# A minibinder at the surface of an M15 family metallopeptidase

The target was an M15 family metallopeptidase from Cytophagales.

Target sequence: MNIQDIFLDPVQAPAAPVLLSNRDIRRAHKRLQLAWEHLLRVWAQRHPDDPVPFLSQVYRSAIEQRAYYAQGRESLSVINELRDKAGLAPIDAEEAWRKVTNSPPGRSKHERTPSEAIDVAFVKKGTKRDLDWTPRLFLQVAKILREFDPKITWGADWNRNWNTKDERFIDSPHFEI

Starting minibinder: RRRRRFLSDEDEAEFLASQERQLARFEAALARLEKLLSSGSSPETIASARRRLSRVSSKYGGDMARDISDLLRQL

Computed backbone of the complex, before any changes:
Amino acid sequence: MNIQDIFLDPVQAPAAPVLLSNRDIRRAHKRLQLAWEHLLRVWAQRHPDDPVPFLSQVYRSAIEQRAYYAQGRESLSVINELRDKAGLAPIDAEEAWRKVTNSPPGRSKHERTPSEAIDVAFVKKGTKRDLDWTPRLFLQVAKILREFDPKITWGADWNRNWNTKDERFIDSPHFEI
Amino acid sequence: RRRRRFLSDEDEAEFLASQERQLARFEAALARLEKLLSSGSSPETIASARRRLSRVSSKYGGDMARDISDLLRQL
Repeated sequence: MNIQDIFLDPVQAPAAPVLLSNRDIRRAHKRLQLAWEHLLRVWAQRHPDDPVPFLSQVYRSAIEQRAYYAQGRESLSVINELRDKAGLAPIDAEEAWRKVTNSPPGRSKHERTPSEAIDVAFVKKGTKRDLDWTPRLFLQVAKILREFDPKITWGADWNRNWNTKDERFIDSPHFEI
Repeated sequence: RRRRRFLSDEDEAEFLASQERQLARFEAALARLEKLLSSGSSPETIASARRRLSRVSSKYGGDMARDISDLLRQL
């Protein structure tokens, strides 16, 4: 287990089972597992001075997806009921107006078993939890993953044409098959 | 359309420049809000800065939108 799993390991209480963390690459389809392994190997060689990428999500439950899909689409009270059922903190009205996903519950690639999506993240060097959104980092991830598997879709290039001018919804951490 | 499988150097530079400008607008809006909060500025000025931060962040989805939402709750 790398240090990133410690940062993103929310399931310390359920010690027993067979359940892998929602951020564990082994929850992903084999194509994504191989691509992730390739990414980490190439990253160490090409980007030794950059932050190391980690997984912020692999599997997402339908209950969680329903809560996220309701954001920007339902009333604040409905959204917070759904978020509570999913174990998510409540949000205020300004945040509730913002759409965070276009995939209806049941349609997200994260919900598949094995998961057909991964979300990649970085933390700023010298910090433990400050996420690093530098576009160059995500572009390099996308290039490396698609060198290995050209059919991987990036959330900043949904039609895989490397022309981001035609994208209206950008989810740079997101990669799917 | 023919799918492009590789970025040219020019297309990569254009992509980065566009994304960096958008991120810089977000970071500037965040920094302004943080400064106004720390300086005890008027509620009206703070509310205006919050609306700008919300507008410049509205394009982001997924994990970025959730992280931005969590940050906004802290502020």

Every structure and binding effect described here was predicted by computation, not measured.

## Helix 3 beside target L131 and W133

The first design carried D67R, replacing a binder aspartate that lay against target L131 and W133. The modelled interaction was essentially unchanged, and the parent sequence stayed. The arginine could not be placed reliably, leaving its contacts unknown.

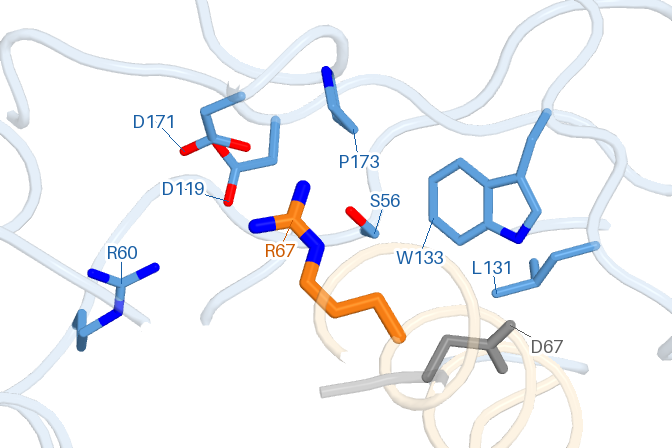
Binder D67R, laid onto the earlier pose near target L131 and W133, with the old side chain gray, the new one orange and target residues blue. Dashes in these pictures mark polar contacts in a single prediction; the text follows the consensus of the predictions, so the two can differ.

D67W put a large aromatic ring in place of the same aspartate. It was predicted to be harmless but no improvement, and was not kept. The tryptophan met the same target residues while binder M64 lost touch with target P173, so added bulk apparently offered no net benefit.

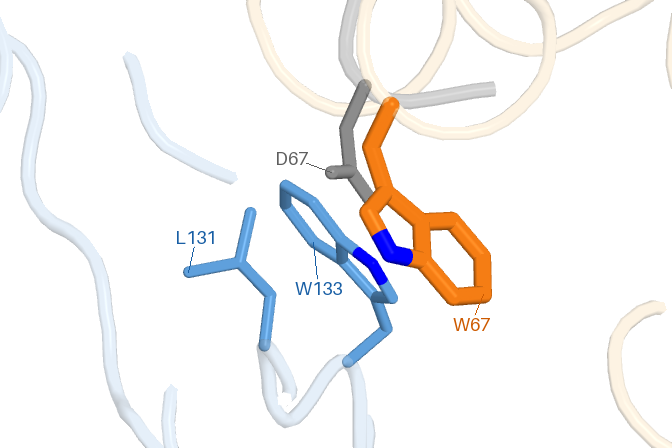
Binder D67W with target L131 and W133.

D67Q exchanged that aspartate for a neutral amide. The calculation favored it, and this design became the parent sequence. The glutamine only brushed target S56, V120, A121, L131, W133 and P173, while binder D63 and S69 gained hydrogen bonds to target D171 and E95, respectively. An uncharged, moderately sized polar group may have suited this partly nonpolar site.

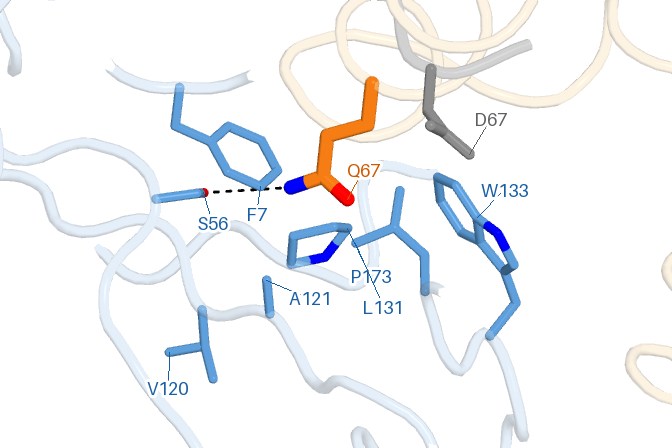
Binder D67Q among target F7, S56, V120, A121, L131, W133 and P173.

## The E94–R98 stretch and P135 of the target

The next design combined S54F and S69Y. Binder S54 had made a backbone hydrogen bond with target R98, and binder S69 had hydrogen-bonded to target E95. The modelled interaction got stronger, and both mutations were carried forward. F54 rested on target E94 and E95, and Y69 on target E95, R98 and V100. The rings probably covered the nonpolar stems of these charged residues, though neither mutation was tested alone.

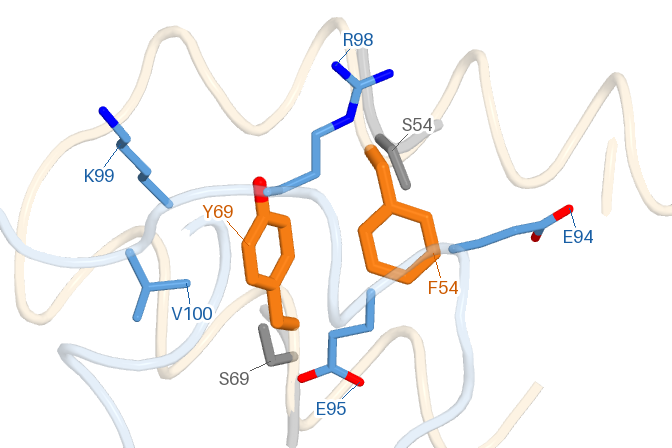
Binder S54F and S69Y with target E94, E95, R98 and V100.

In helix 1, E20F replaced a glutamate that leaned on target P135. A large loss was predicted, and the mutation was dropped. Aromatic rings often pair well with proline, but this one had no dependable modelled position, so the cause remained unclear.

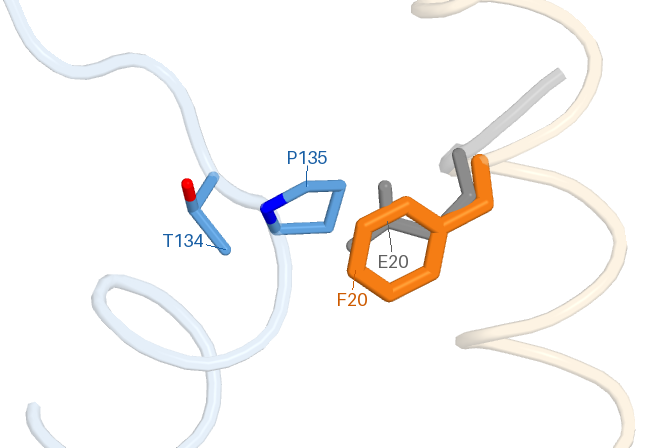
Binder E20F beside target T134 and P135.

A47F enlarged a helix 2 alanine that grazed target E94. The calculation was indifferent, and the parent sequence stood. The ring found no lasting partner on the target, which probably left its extra surface unused.

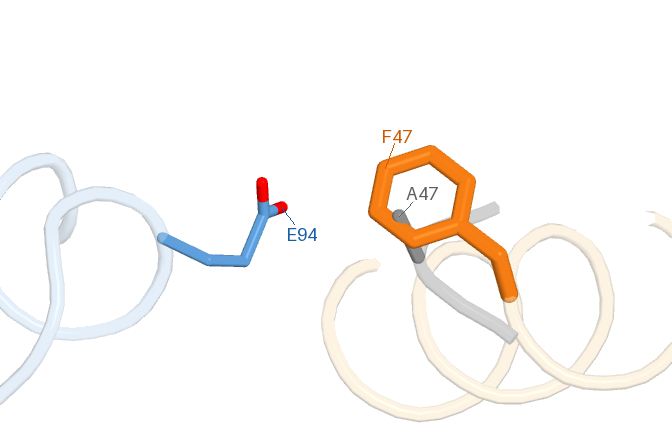
Binder A47F near target E94.

## Target D119 and D171, and contacts around them

D63S removed a binder carboxylate that formed a salt bridge with target R60 and hydrogen bonds with target H110 and H174, while lying close to target D119 and D171. This design was expected to be a much stronger binder and became the parent sequence. The serine hydrogen-bonded to both target aspartates and sat against target P173, and binder Q67 gained a hydrogen bond to the backbone of target V120. Relief from repulsion between negative charges probably outweighed the lost salt bridge.

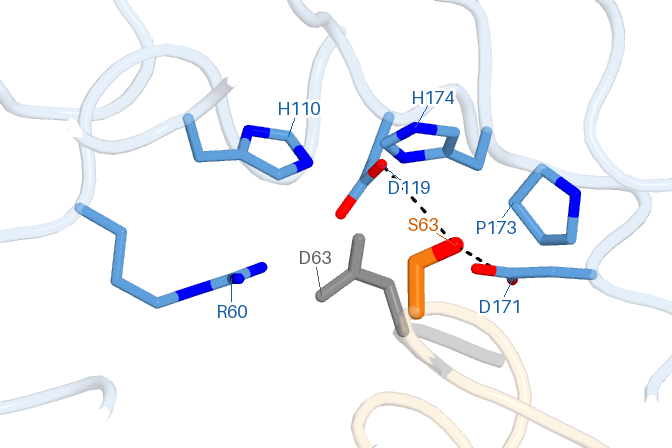
Binder D63S among target R60, H110, D119, D171, P173 and H174.

S18R lengthened a helix 1 serine that had no persistent target contact. The mutation was predicted to be harmful and was set aside. The arginine just reached target K165, where one positive charge approaching another may have been unfavorable.

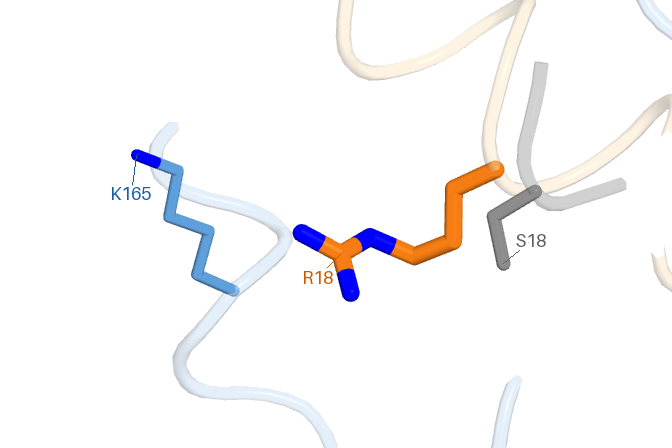
Binder S18R near target K165.

I68L shifted the branch point of a binder side chain that pressed against target W133. The modelled interaction got much weaker, so isoleucine stayed. Leucine only skimmed the indole ring, suggesting that the fit depended on shape as well as hydrophobicity.

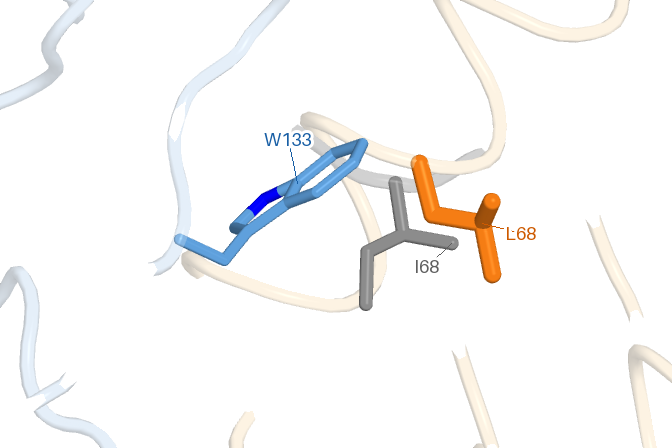
Binder I68L beside target W133.

G61R and S63A were introduced together. Binder G61 had shared a backbone hydrogen bond with target I170, and binder S63 had bonded to target D119 and D171. Predicted binding held about level, and neither was adopted. R61 preserved the backbone bond, lay along target K99, V100, T101 and F169, and hydrogen-bonded to target N102. A63 retained its packing and backbone bond but lacked the hydroxyl's bonds, and binder Q67 lost its bonds to target S56 and V120. Gains and losses may have cancelled, but the pairing left their separate effects unknown.

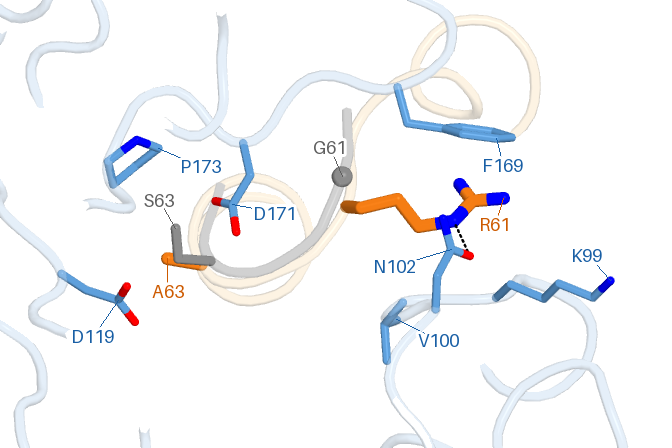
Binder G61R and S63A with target K99, V100, N102, D119, F169, D171 and P173.

## Target D92, R129 and E95

R50Y replaced a helix 2 arginine that formed a salt bridge with target D92. The calculation strongly disfavored it, and the parent sequence was retained. Tyrosine made no consistent target contact, so the charge pair had apparently been given up with nothing in return.

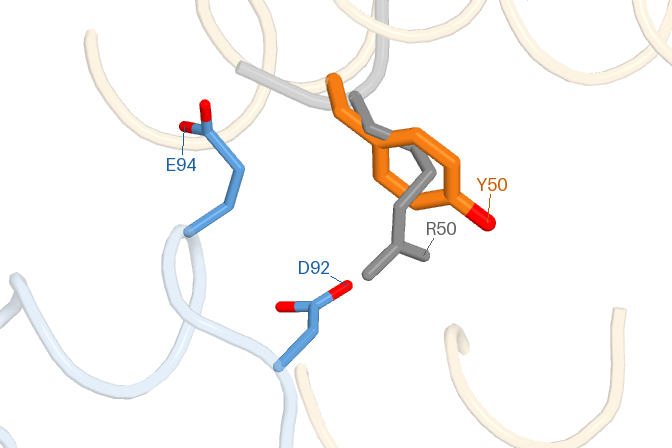
Binder R50Y near target D92 and E94.

Near the binder's C terminus, Q74W replaced a glutamine in light contact with target R129. The result was expected to be a weaker binder and was discarded. Tryptophan made only glancing contact with target L8 and R129, which did little to explain the loss.

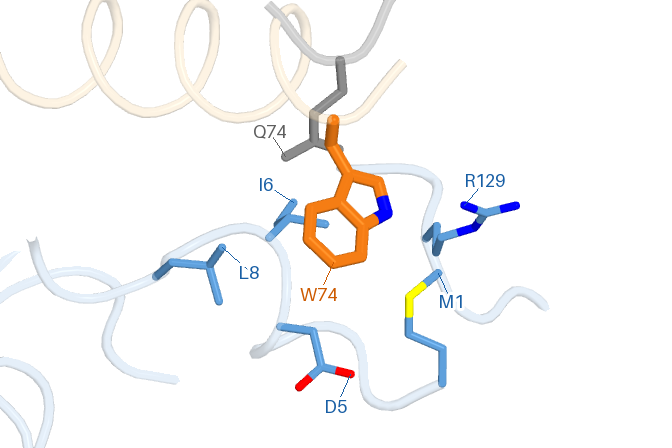
Binder Q74W near target L8 and R129.

R73Q neutralized a binder arginine that rested on target I91 and paired with target E95, though it also lay near the positive target R83. The predicted loss was large, and arginine remained. Glutamine merely grazed target A89, P90 and E95. The original salt bridge and packing were probably worth more than any relief from repulsion, even though binder R50 now paired with target E95.

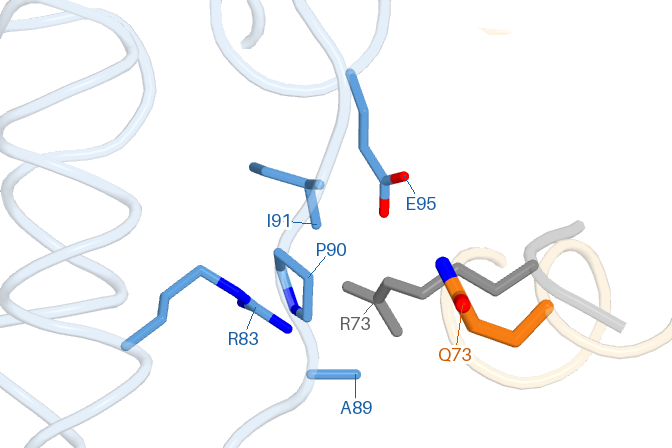
Binder R73Q among target R83, A89, P90, I91 and E95.

## The ends of helix 3 and the target surface near W154

G62L added a side chain at the start of helix 3, where the binder's glycine lightly touched target V100 and D171. The modelled interaction weakened, and the mutation was not retained. Leucine found no stable contact, the binder shifted, and its Q67 lost the bond to target V120. There may have been too little room for leucine in the original arrangement.

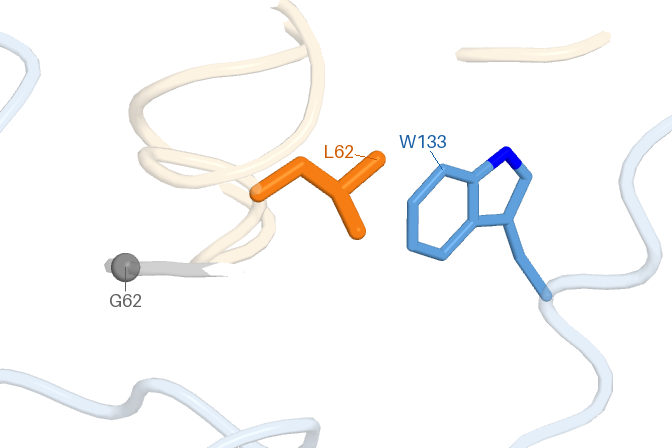
Binder G62L near target W133, with the old binder laid onto the new pose.

In the binder's N-terminal loop, F6L replaced a ring lying against target K143 and W162. It was predicted to be harmless, without any gain, and the parent sequence was unchanged. Leucine held no regular target contact, suggesting that the ring's packing had contributed little.

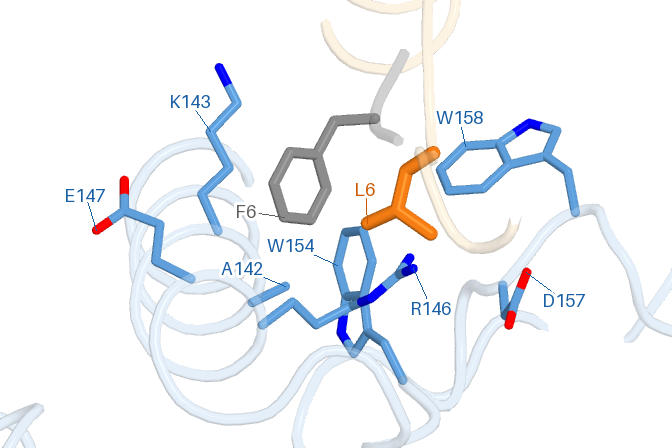
Binder F6L near target K143, R146 and W154.

L71Y replaced a helix 3 leucine in contact with target L131. It was predicted to be helpful and entered the parent sequence. Tyrosine spread across target D130, L131 and W133 and hydrogen-bonded to D130. A ring tipped with a hydroxyl seemed well matched to a nonpolar patch with an acidic edge.

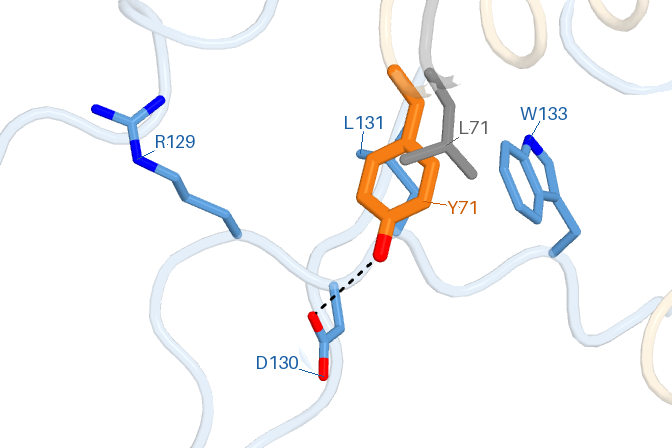
Binder L71Y with target R129, D130, L131 and W133.

F15Y added a hydroxyl to a helix 1 ring seated against target W154, A156 and T164. The calculation showed no clear preference, so phenylalanine stayed. Tyrosine met the same residues without a new hydrogen bond, suggesting that the ring did the work in both.

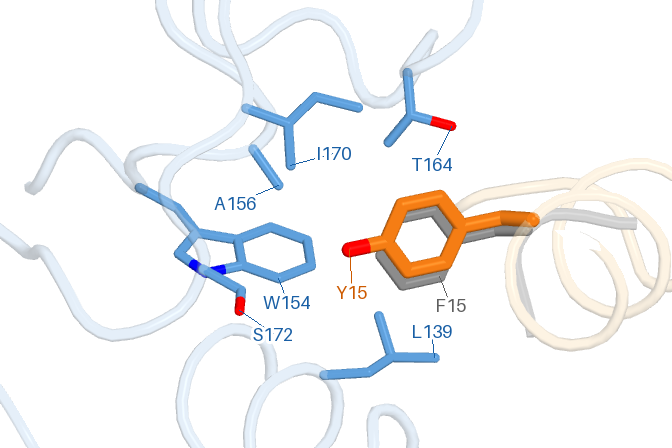
Binder F15Y with target W154, A156 and T164.

## The interface as a whole

The best design carried S54F, D63S, Q at position 67 from D67Q, S69Y and L71Y. It had a confidently modelled interface and was expected to be a much stronger binder than the starting sequence.

Final minibinder: RRRRRFLSDEDEAEFLASQERQLARFEAALARLEKLLSSGSSPETIASARRRLFRVSSKYGGSMARQIYDYLRQL

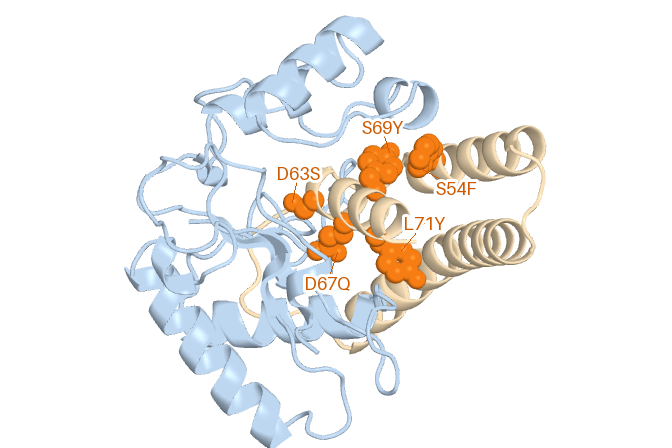
The final complex, with the target pale blue, the binder pale orange and the side chains that differ from the start as orange spheres.

The predictions favored an interface centered on helix 3. Binder position 63 did best with a small, neutral hydrogen-bond donor facing target D119 and D171. Around target W133, the preferred binder residues were glutamine at 67, which in the final model hydrogen-bonded to target S56, V120 and W133, isoleucine at 68 and tyrosine at 71. The target's acidic D92–E95 stretch suited arginines at binder positions 50 and 73, along with aromatic rings at 54 and 69, judged as a pair. In helix 1, either phenylalanine or tyrosine served at 15.

The calculations argued against a negative charge at binder position 63, removal of either of those arginines, and even the conservative change to leucine at 68. They also disfavored leucine in place of binder G62, arginine at 18, and the large rings tried at 20 and 74.